The target was the L-amino acid N-acyltransferase YncA from Actinomycetes: MSRPALRRARPADAPALAAVHHRSREAAMPWLPVLHTPVETEAWFGDVVLRSQVVTVAEEQGRVLGLSAVADGWLEQLYVDPDAQGRGLGRALLDAACAAHPDGLRLHVFTRNERARAFYEAAGFVLVGSGDGAATEEQEPDCTYAWPGASAQRR

The starting design was a 91-residue minibinder: GPRMIKIKDIFLSGLRYSIRYRPREKRILVWAEVDGKEYVVLALLVLPDGSLKAMTSREFFPKVFEKLKDSDLDAIISYVLNSDEIKRLIQ

Co-folded model of the target and the binder:
Amino acid sequence: MSRPALRRARPADAPALAAVHHRSREAAMPWLPVLHTPVETEAWFGDVVLRSQVVTVAEEQGRVLGLSAVADGWLEQLYVDPDAQGRGLGRALLDAACAAHPDGLRLHVFTRNERARAFYEAAGFVLVGSGDGAATEEQEPDCTYAWPGASAQRR
Amino acid sequence: GPRMIKIKDIFLSGLRYSIRYRPREKRILVWAEVDGKEYVVLALLVLPDGSLKAMTSREFFPKVFEKLKDSDLDAIISYVLNSDEIKRLIQ
Repeated sequence: MSRPALRRARPADAPALAAVHHRSREAAMPWLPVLHTPVETEAWFGDVVLRSQVVTVAEEQGRVLGLSAVADGWLEQLYVDPDAQGRGLGRALLDAACAAHPDGLRLHVFTRNERARAFYEAAGFVLVGSGDGAATEEQEPDCTYAWPGASAQRR
Repeated sequence: GPRMIKIKDIFLSGLRYSIRYRPREKRILVWAEVDGKEYVVLALLVLPDGSLKAMTSREFFPKVFEKLKDSDLDAIISYVLNSDEIKRLIQ
């Protein structure tokens, strides 16, 4: 009966954010090497991400179901817990990020992550570059997508 | 800006360590080449006050860490903490 709500992340969310980050990546990209421990990821969210990026949480009944993180015109994180997928939460988080950044957003997505690429393309993001993986921690090829902003979308 | 900055390769006890900085993620990563593969063996988080917090991935790579010397890892951490180049990059 309750509906998920979007809210600004709080420092106490760091453990839940790290859990969603790990669970979502494992479910969506099982072919991607895991390079960071859960403890490291929690510390990174608590000590770095939450203090330097704009983090939005999708929450239902006190449970974190998803997150987005934006810094300097980049959508750095967009994840939904696997148990909460198929409910439109990823699009809700993306739409809120785009609404908050009318001049546009950029993101990276691994080339092999076809579902994520289709999701961003359907939301109006355009492929603007690709790489061989040298710029990634995982050494896995990735793409750069750009959403040109609200004014460009009115054409 | 660049997504990743290669800072330096350091050779200790016959192993190559590569120090790389990721500005947007505020992490300095130390990779070790072991048996032809690279592993992240140290992560140093760049905190908002400019200090560094070191963390290790020993739980994920226990067999890799068996081939490393703790004194070599300590030397790399000391290099990172005392490098004027790195201090300038992470400001």

The site on the target comprised a loop from Val34 to Thr37, the adjoining helix bearing Glu40, Ala43 and Trp44, the strand residues Trp74, Glu76, His108 and Asp142, and a second loop around Glu137. All structures and effects on binding described here were computed rather than measured. Each round was compared with the baseline, the best design up to that point.

In round 1, glutamate in place of Arg24 and glutamine in place of Trp31 were predicted to weaken binding greatly. From a binder loop, Arg24 had lain against the target's Trp74, formed a salt bridge with its Glu76 and hydrogen-bonded to its His108, while Trp31 had touched its Glu137. The variant could not be placed reliably on the target. Repulsion from Glu76 was a plausible cause, although neither mutation was tested alone.

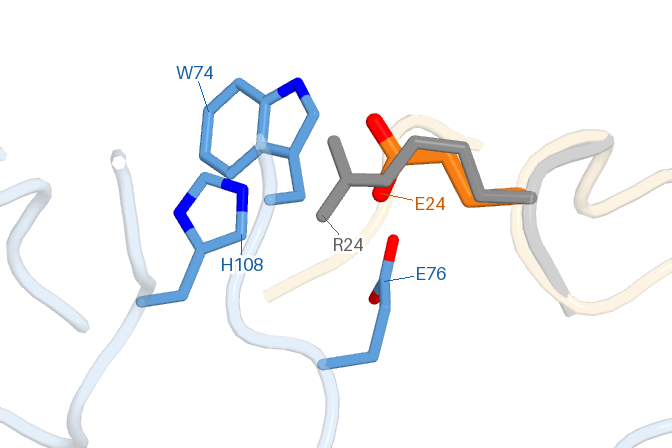
Glutamate (new, orange) in place of Arg24 (old, gray), overlaid on the baseline pose, with target Trp74, Glu76 and His108 (blue). These views use one predicted model apiece and draw its polar contacts as dashes; the description keeps to bonds found in a majority of the models.

Round 2 put glutamate in place of Arg3 and valine in place of Ala43, and predicted binding fell sharply. Arg3, in a loop, had paired with the target's Asp142 and hydrogen-bonded to its His108. Glutamate did neither, and three other binder arginines each lost a polar contact. Valine gained packing against target Glu40, so the charge reversal seemed the likelier culprit.

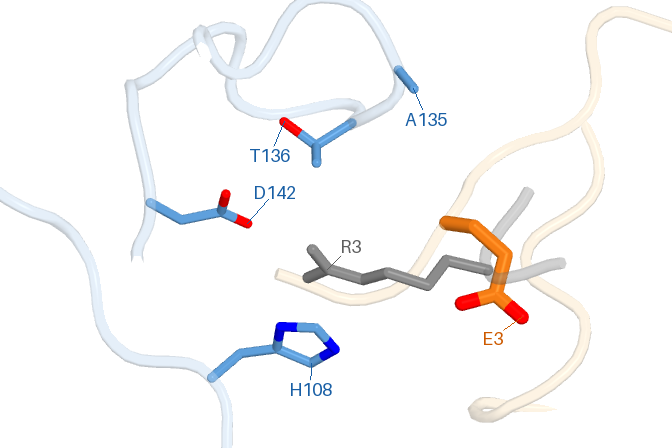
Glutamate in place of Arg3, with target His108, Ala135, Thr136 and Asp142.

In round 3, threonine in place of Ala43 was predicted to strengthen binding. On the binder's fourth strand, alanine had only grazed the target's Glu40. Threonine rested against target His36 and hydrogen-bonded to it, suggesting that a small hydroxyl-bearing side chain suited this polar spot. The variant became the baseline.

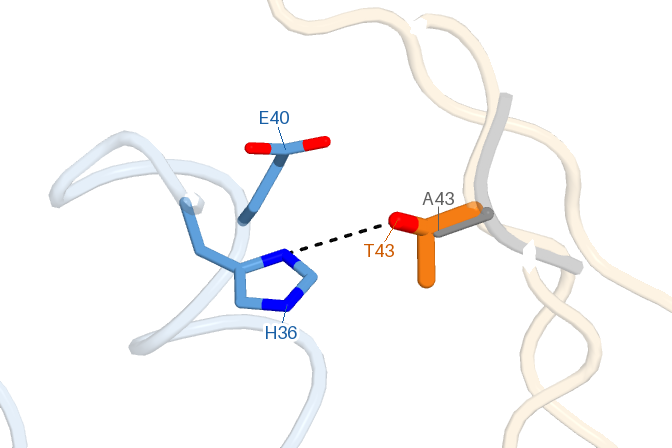
Threonine in place of Ala43, with target His36 and Glu40.

Arginine in place of Thr56, in round 4, left predicted binding about the same. Both side chains at this fifth-strand position merely brushed the target's Glu40, and the added positive charge produced no salt bridge. Threonine was retained.

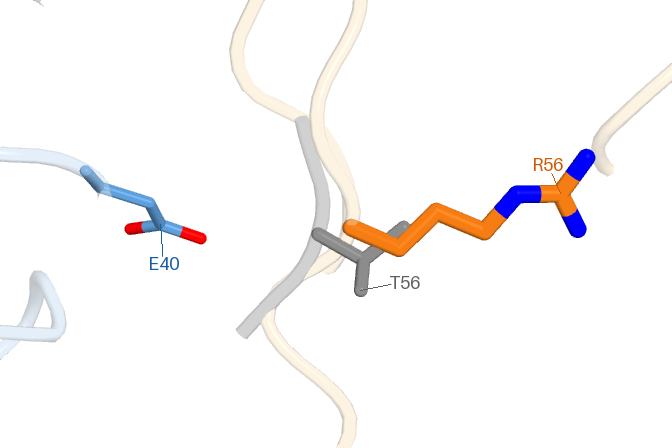
Arginine in place of Thr56, beside target Glu40.

Round 5 tried leucine in place of Phe60, which strengthened binding in the prediction. This binder loop residue had covered the target from Val34 to Pro38, and leucine kept all of those contacts except the proline. The contacts alone did not explain the gain, though a smaller hydrophobic group may have fitted more comfortably. Leu60 joined Thr43 in the baseline.

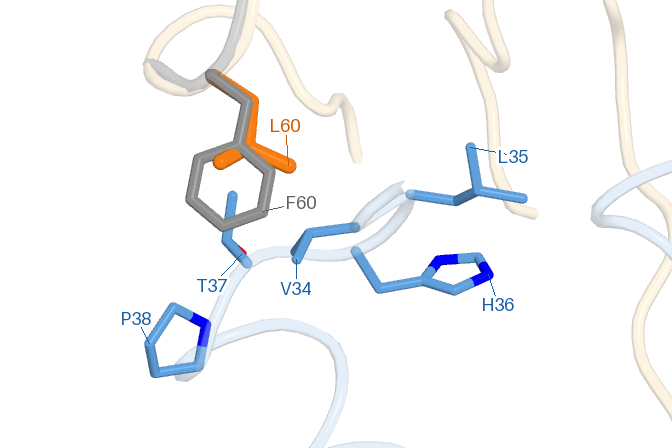
Leucine in place of Phe60, along target Val34 to Pro38.

In round 6, lysine in place of Glu25 made no appreciable difference to predicted binding and was not adopted. This loop residue hydrogen-bonded to the target's Trp44 through its backbone, which lysine did equally. Removing a negative charge near target Glu137 brought no net benefit, perhaps because the binder's Arg22 also lost a hydrogen bond.

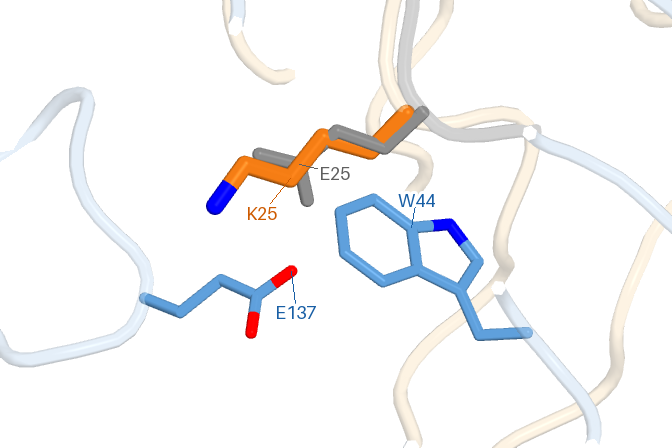
Lysine in place of Glu25, with target Trp44 and Glu137.

Histidine in place of Arg22, in round 7, was predicted to weaken binding. From the second strand, arginine had reached the backbone of target Ala135 with a hydrogen bond and lain against target Glu137. Histidine made no lasting contact, apparently leaving that loop less well held, and the baseline stood.

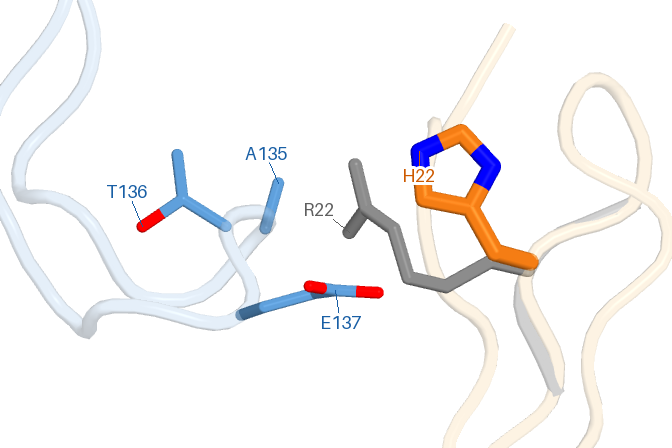
Histidine in place of Arg22, with target Ala135, Thr136 and Glu137.

Round 8 placed leucine in place of Arg24, and modelled binding weakened. Leucine only skimmed the target's Gln53 and Glu76, giving up the salt bridge, the hydrogen bond to its His108 and the packing against its Trp74. A short hydrophobic group appeared to be a poor substitute for a long cationic one, so Arg24 stayed.

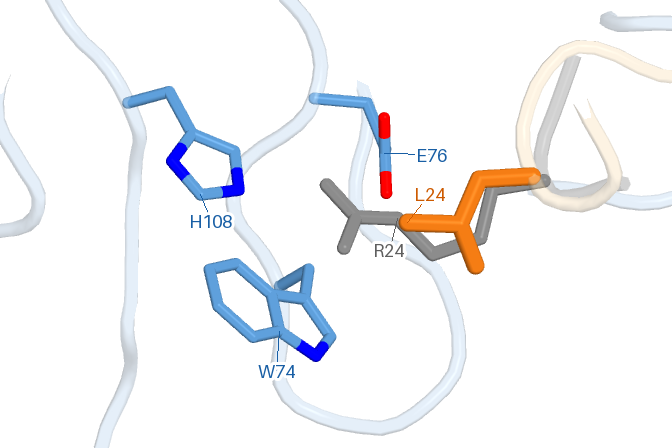
Leucine in place of Arg24, with target Trp74, Glu76 and His108.

With alanine in place of Val40, in round 9, predicted binding was essentially unchanged. This fourth-strand valine had made only glancing contact with the target's Leu35 and His36, so shortening it probably sacrificed little. The mutation was not carried forward.

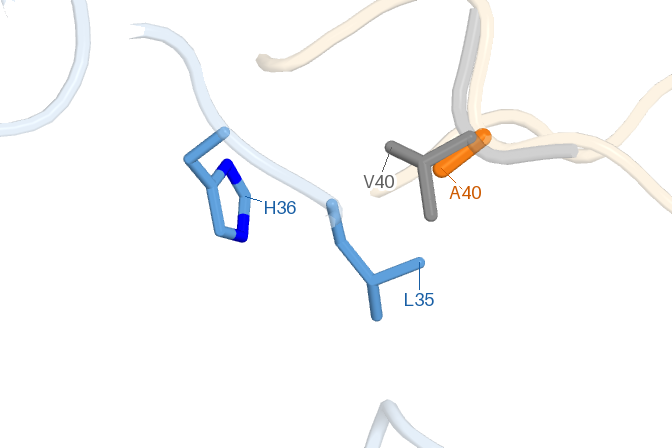
Alanine in place of Val40, near target Leu35 and His36.

In round 10, aspartate in place of Arg20 was predicted to leave binding much as it was. The second-strand arginine had scarcely reached the target's Gln139, and aspartate had no consistent partner. Charge reversal seemed tolerable at this fringe of the interface, and the baseline was kept.

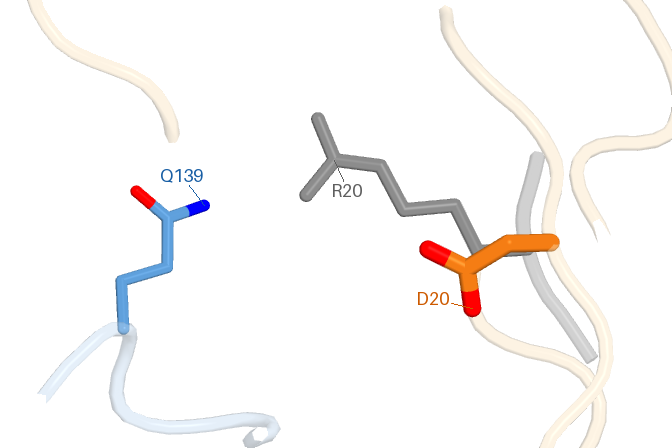
Aspartate in place of Arg20, near target Gln139.

Round 11 introduced arginine in place of Met55, which was predicted to weaken binding severely. From the fifth strand, methionine had rested on the target helix at Glu40 and Ala43. Arginine lost the alanine contact and formed no salt bridge with the glutamate. Despite the nearby acid, this patch seemed to prefer nonpolar packing, and the mutation was discarded.

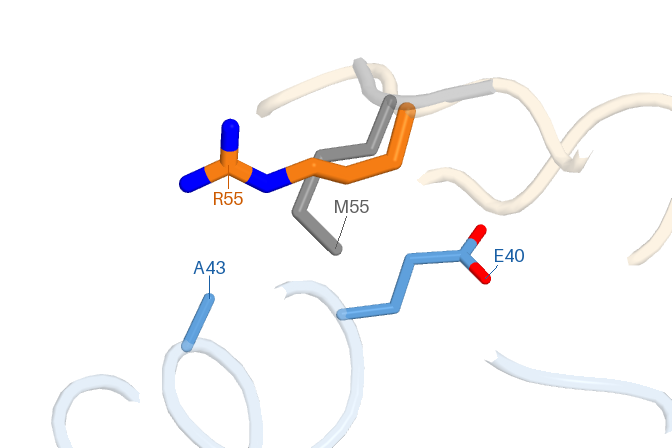
Arginine in place of Met55, with target Glu40 and Ala43.

In round 12, glutamate in place of Leu45 and phenylalanine in place of Met55 caused a large drop in predicted binding. Leu45, on the fourth strand, had covered the target's Ala43, Trp44 and Val48, next to the patch under Met55. No dependable pose emerged for the variant, which was set aside. Burying a carboxylate against these hydrophobic groups would probably be costly, but the two mutations were not separated.

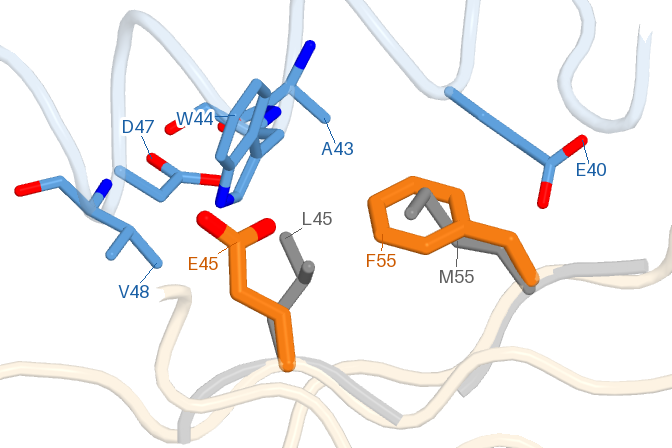
Glutamate in place of Leu45 and phenylalanine in place of Met55, overlaid on the baseline pose, with target Glu40, Ala43, Trp44, Asp47 and Val48.

Round 13 combined phenylalanine in place of Leu29 with phenylalanine in place of Leu60, and binding was predicted to be far weaker. On the third strand, Phe29 kept contact with the target's Glu137 and added its His36, while the binder's Arg22 stopped packing against that glutamate. Phe60 touched the same residues as leucine. Undoing round 5 probably explained part of the loss, and crowding by Phe29 may have added to it. Both leucines stayed.

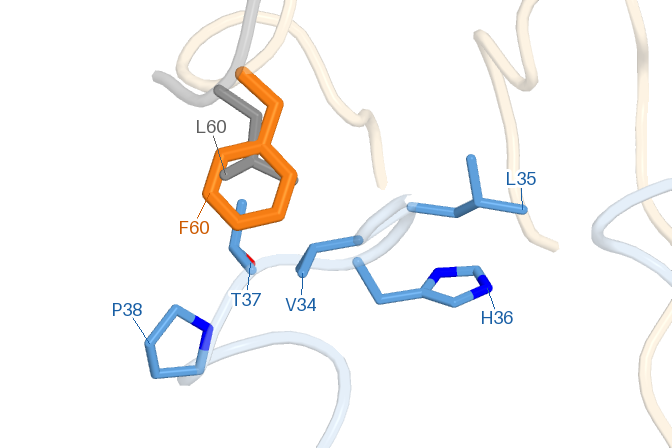
Phenylalanine in place of Leu60, along target Val34 to Pro38.

In round 14, phenylalanine in place of Arg22 and phenylalanine in place of Met55 were predicted to strengthen binding. Phe22 gave up arginine's hydrogen bond but lay against the target's Thr136 and Glu137, engaging the loop as histidine had not. Phe55 spanned target Val39, Glu40 and Ala43. Broader packing by either ring could have supplied the gain, and both entered the baseline. The result also pointed to the binder's Glu45 as the likelier problem in round 12.

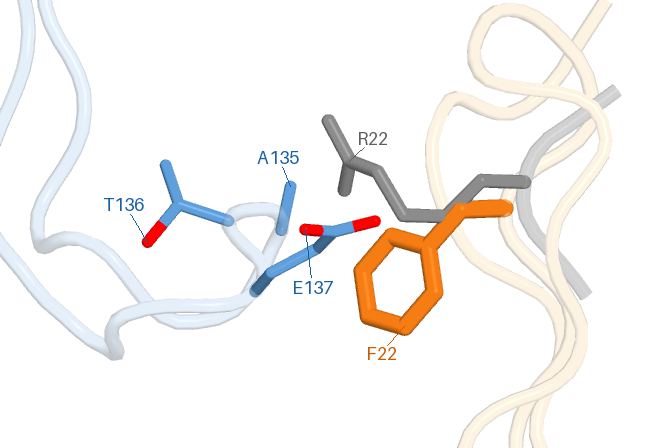
Phenylalanine in place of Arg22, with target Ala135, Thr136 and Glu137.

Lysine in place of Arg24, in round 15, left computed binding about level. Lysine preserved the packing against target Trp74 and the salt bridge to target Glu76, but lacked the hydrogen bond to target His108. Charge and reach therefore seemed to matter more than that bond. Arginine remained in the baseline.

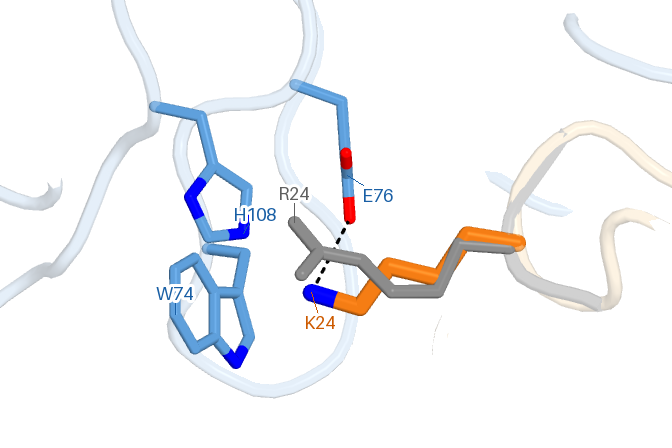
Lysine in place of Arg24, with target Trp74, Glu76 and His108.

Round 16 paired glutamate in place of Val46 with glutamine in place of Leu60, and predicted binding weakened. Position 46, on the fourth strand, hardly met the target's Val48 in either form. Gln60 hydrogen-bonded to the backbone of target Val34 but packed only against target Thr37. Lost hydrophobic coverage was the more evident explanation, though it was not isolated, and neither mutation was kept.

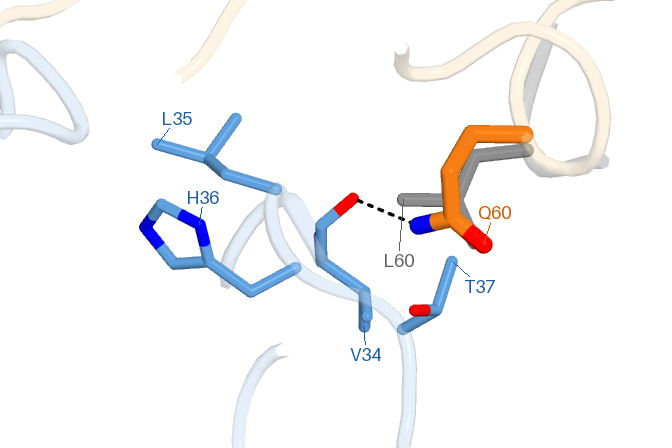
Glutamine in place of Leu60, along target Val34 to Thr37.

The best design overall came from round 14. It carried Phe22, Thr43, Phe55 and Leu60 and was predicted to bind far more strongly than the start.

Its sequence was: GPRMIKIKDIFLSGLRYSIRYFPREKRILVWAEVDGKEYVVLTLLVLPDGSLKAFTSRELFPKVFEKLKDSDLDAIISYVLNSDEIKRLIQ

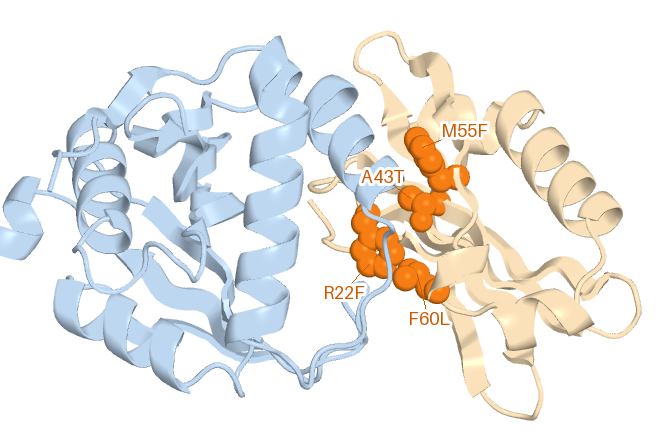
The final complex, with the target in pale blue, the binder in pale orange and side chains differing from the start as orange spheres.

The predictions favored a binder that covered the target helix with hydrophobic side chains at positions 45 and 55, and the preceding target loop with leucine at 60. They favored threonine at 43, whose hydrogen bond went to target Glu40 in the final model, and a residue at 22 able to engage the loop around target Glu137, with phenylalanine doing best when accompanied by Phe55. Position 24 called for arginine or lysine opposite target Glu76, and position 3 probably for arginine opposite target Asp142. The changes to avoid were arginine at 55, histidine at 22, leucine at 24 and phenylalanine at 60, along with, on the less certain evidence of paired mutations, glutamate at 3, 24 or 45, phenylalanine at 29 and glutamine at 60.